The target was a DUF302 domain-containing protein from Spirosoma, possibly a single domain of it, with the sequence: METQNLWPEFTIDKTKSPKAILKEQAGYLMKKTNNVLSAEVETVQAGNEQIIQHFYIVAPAINNYRYMLFSVRHKIIGYYPVTVVSGIEIFNEEDGDSFTLGIPMEAKNEEEFIKSLSTVFNDPDNTRIISSLLSQSLAE

The starting design was a helical minibinder of 65 residues: MTLNEELLEHARGVKARDPGISRRRMARHILLEALRYIPEPHIAAFVAYDVLKANEAEQRRASGQ

This is the structural model for those sequences.
Amino acid sequence: METQNLWPEFTIDKTKSPKAILKEQAGYLMKKTNNVLSAEVETVQAGNEQIIQHFYIVAPAINNYRYMLFSVRHKIIGYYPVTVVSGIEIFNEEDGDSFTLGIPMEAKNEEEFIKSLSTVFNDPDNTRIISSLLSQSLAE
Amino acid sequence: MTLNEELLEHARGVKARDPGISRRRMARHILLEALRYIPEPHIAAFVAYDVLKANEAEQRRASGQ
Repeated sequence: METQNLWPEFTIDKTKSPKAILKEQAGYLMKKTNNVLSAEVETVQAGNEQIIQHFYIVAPAINNYRYMLFSVRHKIIGYYPVTVVSGIEIFNEEDGDSFTLGIPMEAKNEEEFIKSLSTVFNDPDNTRIISSLLSQSLAE
Repeated sequence: MTLNEELLEHARGVKARDPGISRRRMARHILLEALRYIPEPHIAAFVAYDVLKANEAEQRRASGQ
């Protein structure tokens, strides 16, 4: 005698998730670089109600070097607001190390999130890193 | 006591020593302290941002009393 199925019927949330948006951008990077670089989205749990997505640039030609370009944090339900962190270098004047702290960007909705991603992708420091990875990959 | 509560207490100390501290310099202090406990910089930045907002919120409540 088997126990009856206790699960209700479920509906799919039609709101586009931040991870779906990031995976689309990963695909565009691969296409734009003629697959010389790839990108990965890694999901980690950040407490009970939040998820962090790490976005990596991957250079297979240089031993699969992985560079974390930025990270986002969002709720598991409703997603927004989304917090975006990118370009962290800490400058320590005493030790001569460098670190630049950017105040995280907060996106209240999908439109603001897309604008935040555009800001990250067009940041000169980030474009310099991607260009360097491309150059090194093509020399292999 | 949670790490966020410890970091908030650190922020209170920084504010007490430098009452006119800018938001950017306060954020830097909190992030550097958070990095002592959280080796992943992007994770530490999320935590530091939460602590910064909590510090600002409690200062608004204190000034409204």

The site spanned several target strands and their adjoining loops. Binder helix 3 lay across the strands, presenting H42, F46 and Y49, while its D50 and K53 formed salt bridges with target R73 and E106, respectively. Binder helix 2 met the largely hydrophobic loop surface around target I90, F99 and L101. All structures and binding effects described here were computed and would require confirmation by experiment. Each mutant was made from, and compared with, the best design so far, termed the incumbent.

## Mutant 1: F46Q

When F46Q was introduced into the starting design, predicted binding was weakened. In helix 3, F46 had rested against target I52, S71, V72, R73, T83 and V85. With glutamine there, the binder could not be placed reliably, so its new contacts were unknown. A flexible, polar amide was probably a poor substitute for a flat ring on this partly hydrophobic patch. The starting design was retained.

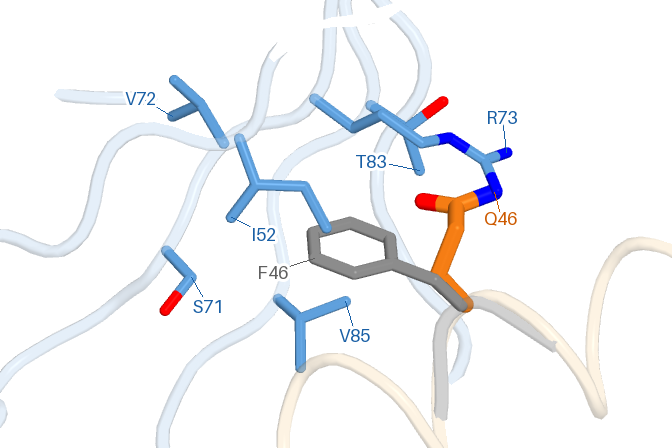
F46Q is overlaid on the earlier pose beside target I52, R73 and V85, with the old side chain gray, the new one orange and target residues blue. Dashes in these pictures mark polar contacts in a single prediction; the text follows the consensus of the predictions, so the two can differ.

## Mutant 2: L31F, F46M, D50A

If tested, the combination of L31F, F46M and D50A was expected to come out behind the incumbent. Binder L31 had touched target I90, F99 and L101, F46 had covered the strands, and D50 had paired with target R73. No dependable binding mode emerged for the mutant. Removing both the ring and the neighbouring salt bridge plausibly loosened helix 3, although the separate costs could not be resolved.

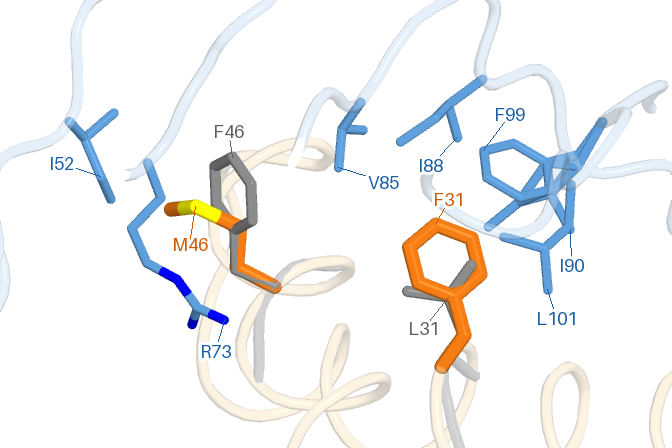
L31F and F46M are superimposed on the earlier pose, with target I52, R73, V85, I90, F99 and L101.

## Mutant 3: R23I, R24G, L31F

R23I, R24G and L31F rendered the binder neither more nor less potent in the prediction. The first two changes removed a glancing contact with target I103 and a hydrogen bond to the backbone of target L101. Binder F31 still met target F99 and L101, but it and binder L35 lost target I90, while binder P41 gained target I88. Helix 2 thus appeared tolerant of some repacking, though none of these changes was kept.

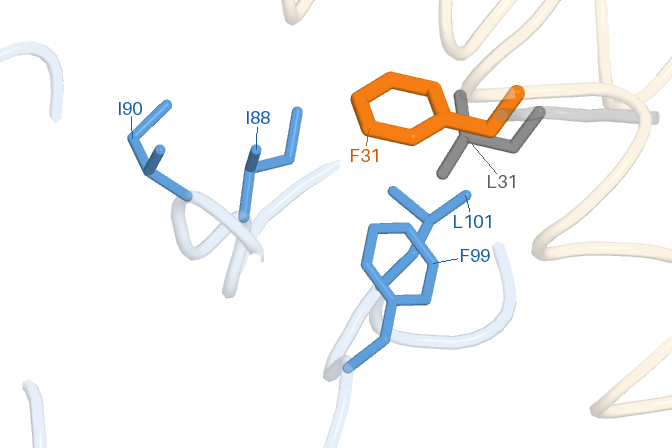
L31F is shown with target I88, I90, F99 and L101.

## Mutant 4: R24P, L32Y

When R24P and L32Y were introduced into helix 2, modelled binding was essentially unchanged. Proline exchanged the arginine's hydrogen bond to target L101 for packing against target I103, and binder position 32 switched from target I90 to F99. The new nonpolar contacts may have offset those lost, or neither set may have mattered much. The incumbent stood.

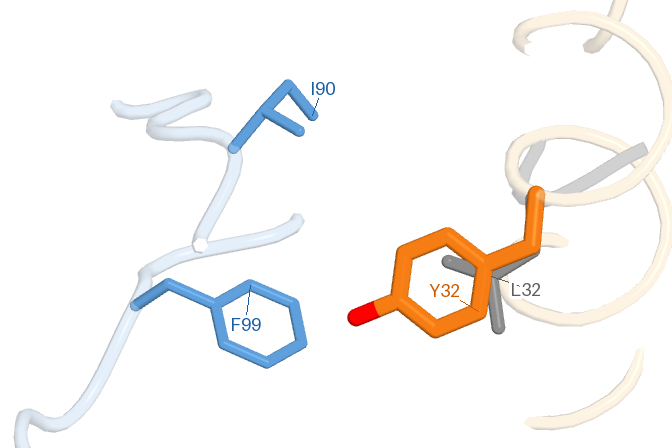
L32Y is shown beside target I90 and F99.

## Mutant 5: R28K, H42Y

If tested, R28K with H42Y was expected to come out ahead of the incumbent. In helix 2, R28 had donated a hydrogen bond to the backbone of target F91, whereas lysine only grazed target S98 and F99. In helix 3, Y42 preserved the histidine's contacts with target M68, F70, S71 and V85 and extended to I88. Binder Y49 also gained a hydrogen bond to target E106. Fuller coverage of a hydrophobic patch by the larger ring was a plausible explanation, but neither change was examined alone. Both were carried forward.

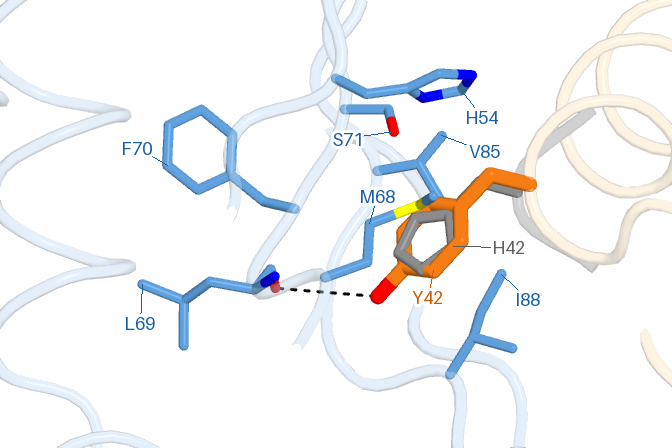
H42Y is shown among target M68, F70, S71, V85 and I88.

## Mutant 6: E33Y, Q59E

E33Y and Q59E left the binder's computed potency about where it had been. Neither position 33 in helix 2 nor position 59 in helix 3 engaged the target consistently, before or after. Altering charge away from the interface appeared to matter little here, and the changes were dropped.

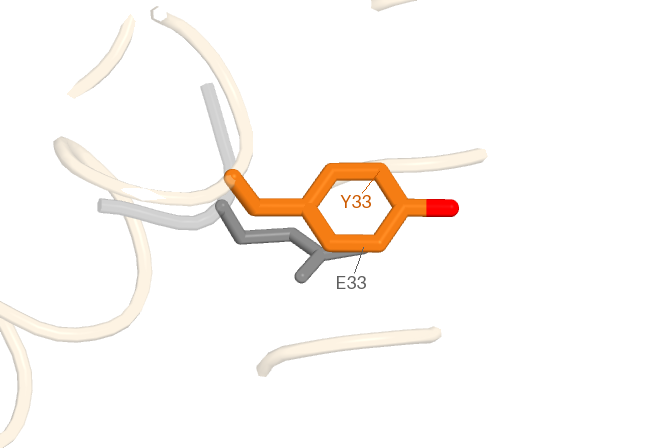
E33Y is shown with no target residue near enough to be drawn.

## Mutant 7: M26R, A27F, E40Q

When M26R, A27F and E40Q were introduced, predicted binding improved. In helix 2, A27 had scarcely reached target L101, but phenylalanine lay against target I103 and P104. Binder loop position 40, previously free of the target, now met target M68, while position 26 remained out of contact. Binder R24 and Y49 both gained packing with target I103, and binder Y42 formed a hydrogen bond to the backbone of target M68. The new ring probably filled hydrophobic space that alanine had left open, although the gain could be assigned only to the set. This mutant became the incumbent.

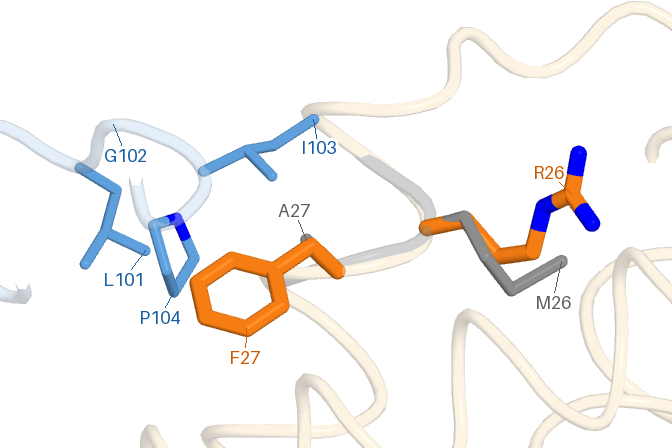
A27F and M26R are shown with target L101, G102, I103 and P104.

## Mutant 8: K28E, A45L, F46I

If tested, a mutant bearing K28E, A45L and F46I was expected to fall far behind the incumbent. Binder K28 had lain against target F99, A45 against target V85, and F46 across the strands; the mutant had no trustworthy placement. Leucine may have crowded a close approach of helix 3, and branched isoleucine could not reproduce an aromatic face. The charge reversal at position 28 may also have contributed.

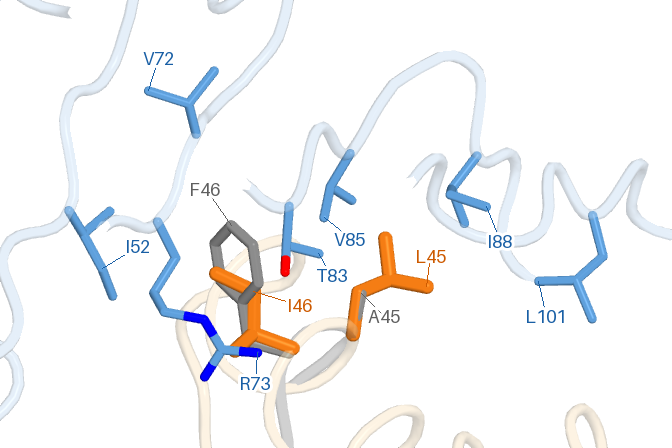
F46I and A45L are shown with target I52, R73, V85 and I88.

## Mutant 9: K15L

K15L rendered the binder more potent in the prediction. This helix 1 position made no lasting contact with the target as either lysine or leucine, and the only interface difference was that binder L31 lost target L101. The contacts therefore did not explain the gain. Leucine might have stabilised the binder's own fold, but this remained conjecture. K15L was carried forward.

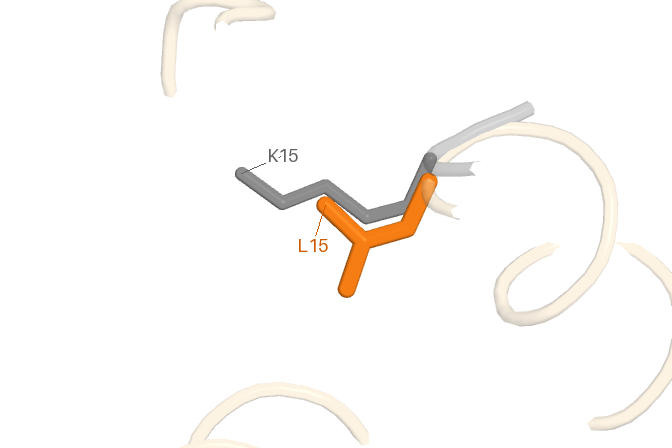
K15L is shown without target residues, none being close enough to draw.

## Mutant 10: L31F, F46M, K53H

When L31F, F46M and K53H were introduced, modelled binding was greatly weakened. Binder position 31 kept target I88 but traded target F91 and F99 for L101. M46 held most of the phenylalanine's partners, losing target T83. Binder K53, though close to the like charge of target R73, had formed a salt bridge with target E106, which the shorter, mostly neutral histidine merely brushed. Binder Y49 also lost its packing there. Since L31F had been tolerated in mutant 3, albeit in another background, the helix 3 changes were the likelier causes.

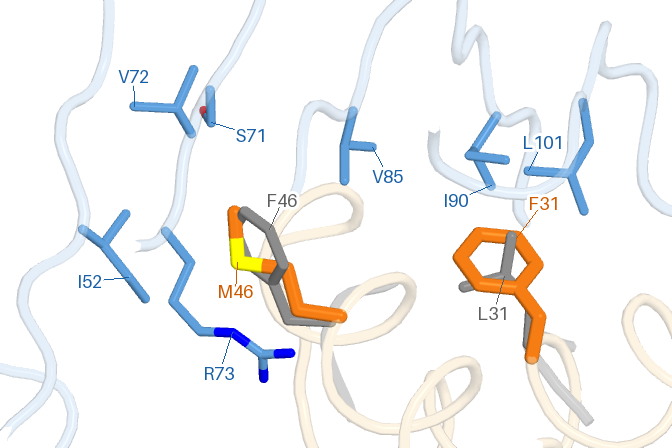
F46M and L31F are shown with target I52, R73, V85, I90 and L101.

## Mutant 11: E9A, P41K, F46L

If tested together, E9A, P41K and F46L were expected to trail the incumbent by a wide margin. Binder E9, in helix 1, had been clear of the target, whereas P41 had touched target I88 and F46 the strands. The mutant could not be positioned with confidence. Lysine may have brought charge to a nonpolar contact, and leucine may have lacked the breadth of the ring despite being hydrophobic.

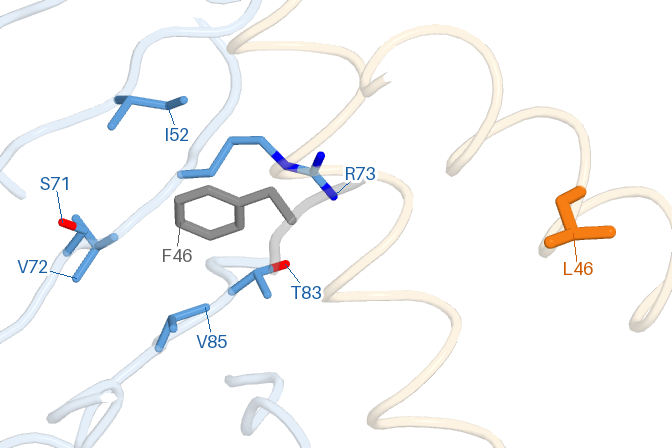
F46L is overlaid on the earlier pose beside target I52, R73, T83 and V85.

## Mutant 12: R23D, K28V, A45M

R23D, K28V and A45M rendered the binder much less potent, as computed. Aspartate lost the arginine's packing against target I103, as did binder Y49, and position 28 moved from target F99 to F91. M45 retained target V85 and I88 and additionally reached G102. That extra reach may have reflected crowding of the loop where alanine had fitted, consistent with mutant 8, although both mutants also replaced binder K28.

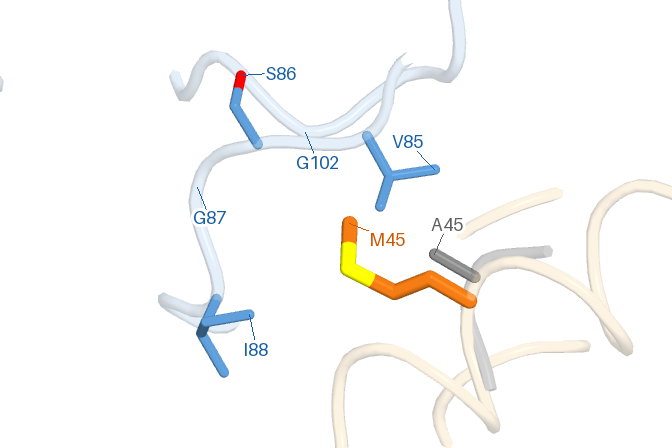
A45M is shown with target V85, S86, G87, I88 and G102.

## Mutant 13: F27L

When F27L alone was introduced, predicted binding was weakened. Leucine touched the same target residues as phenylalanine, namely L101, I103 and P104, but binder Y49 no longer met target I103. This isolated change showed that an identical set of partners need not mean an equivalent fit. The larger ring probably covered the loop more fully and may have held it against helix 3.

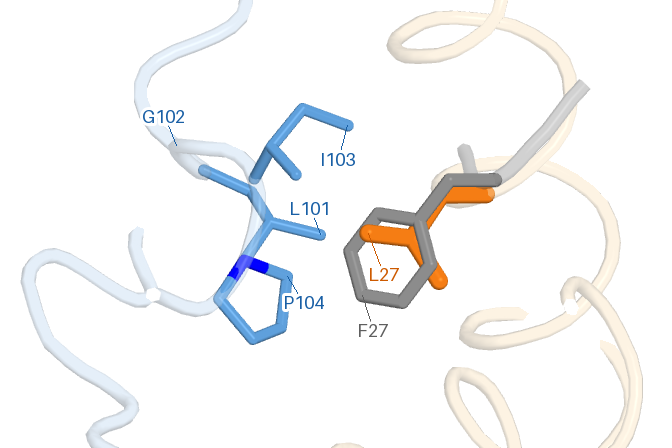
F27L is shown against target L101, G102, I103 and P104.

## Mutant 14: R23L, F46E

If tested, R23L with F46E was expected to finish far behind the incumbent. Binder R23 had leaned on target I103, and F46 on the patch around target I52 and V85. No reliable complex was obtained for the mutant. Although target R73 offered a nearby positive charge, it probably could not repay the cost of burying a carboxylate among nonpolar side chains. The share due to R23L was unknown.

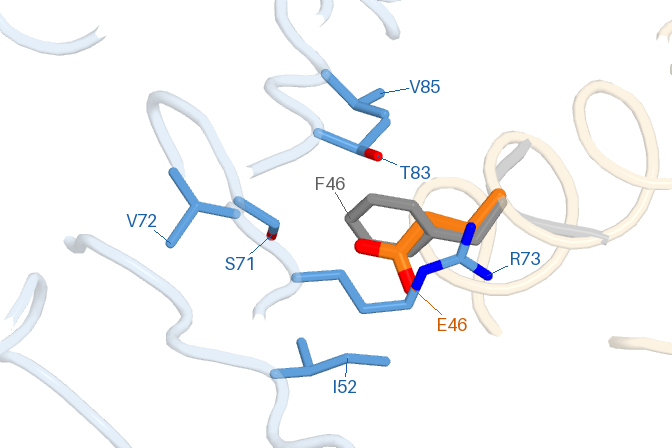
F46E is superimposed on the earlier pose with target I52, V72, R73 and V85.

## Mutant 15: F27A, Q40V, Y42K

F27A, Q40V and Y42K sharply reduced the binder's predicted potency. Alanine gave up target I103 and P104 and only skimmed L101, while V40 made marginal contact with target H54 and M68. K42 kept much of the tyrosine's packing and its hydrogen bond to target M68, but lost target I88 and the bond to the L69 backbone. Binder I43 gained target H54, and binder Y49 again lost target I103. The loss of both rings was the likely cause, with mutant 13 supporting a role for position 27.

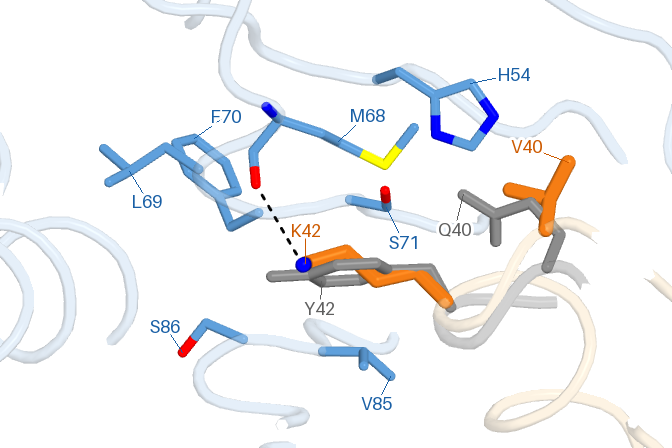
Y42K and Q40V are shown with target H54, M68, L69, F70 and V85.

## Mutant 16: R24Y, K28Y, F46S

When R24Y, K28Y and F46S were introduced, computed binding was severely weakened. Binder R24 had hydrogen-bonded to the backbone of target F99, T100 and L101, and binder K28 had rested on target F99. The mutant's placement was too uncertain to assign contacts. Small, polar serine probably left the strand patch uncovered, though the two helix 2 changes could have added to the loss.

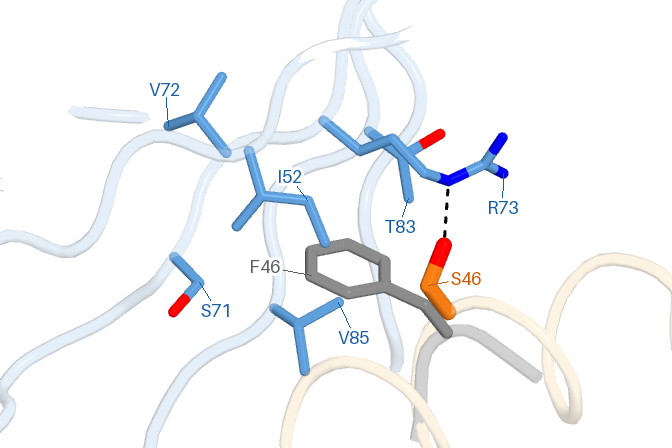
F46S is shown with target I52, S71, V72, R73, T83 and V85.

## The resulting design

The best design was mutant 9, which carried K15L, M26R, A27F, R28K, E40Q and H42Y. Its interface was modelled with confidence, and it was predicted to bind far better than the starting design.

Its sequence was: MTLNEELLEHARGVLARDPGISRRRRFKHILLEALRYIPQPYIAAFVAYDVLKANEAEQRRASGQ

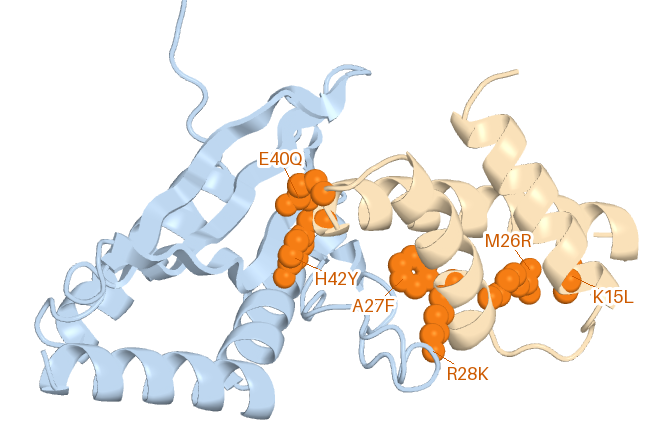
The final complex is shown with the target pale blue, the binder pale orange and side chains differing from the start as orange spheres.

Overall, the predictions favoured aromatic side chains spread over the target's strands and loops. On helix 3, these were F46 over target I52, V72 and V85; Y42, combining packing on target M68, F70 and I88 with backbone hydrogen bonds; and Y49 against target I103, P104 and E106. A small residue at binder position 45 accompanied them, as did D50 and K53 opposite target R73 and E106. On helix 2, phenylalanine was preferred to leucine at position 27, against target L101, I103 and P104, while binder K28, L31 and L32 covered the loop surface around target F91 and F99. Leucine was also favoured at binder position 15, outside the interface.

The predictions argued most consistently against replacing binder F46, since every mutant lacking it fared worse, although only glutamine was examined alone. They also disfavoured shrinking F27. On the weaker evidence of combined changes, they discouraged bulk at position 45, lysine at 41 or 42, acidic residues at 23 or 28, and removal of the salt bridges.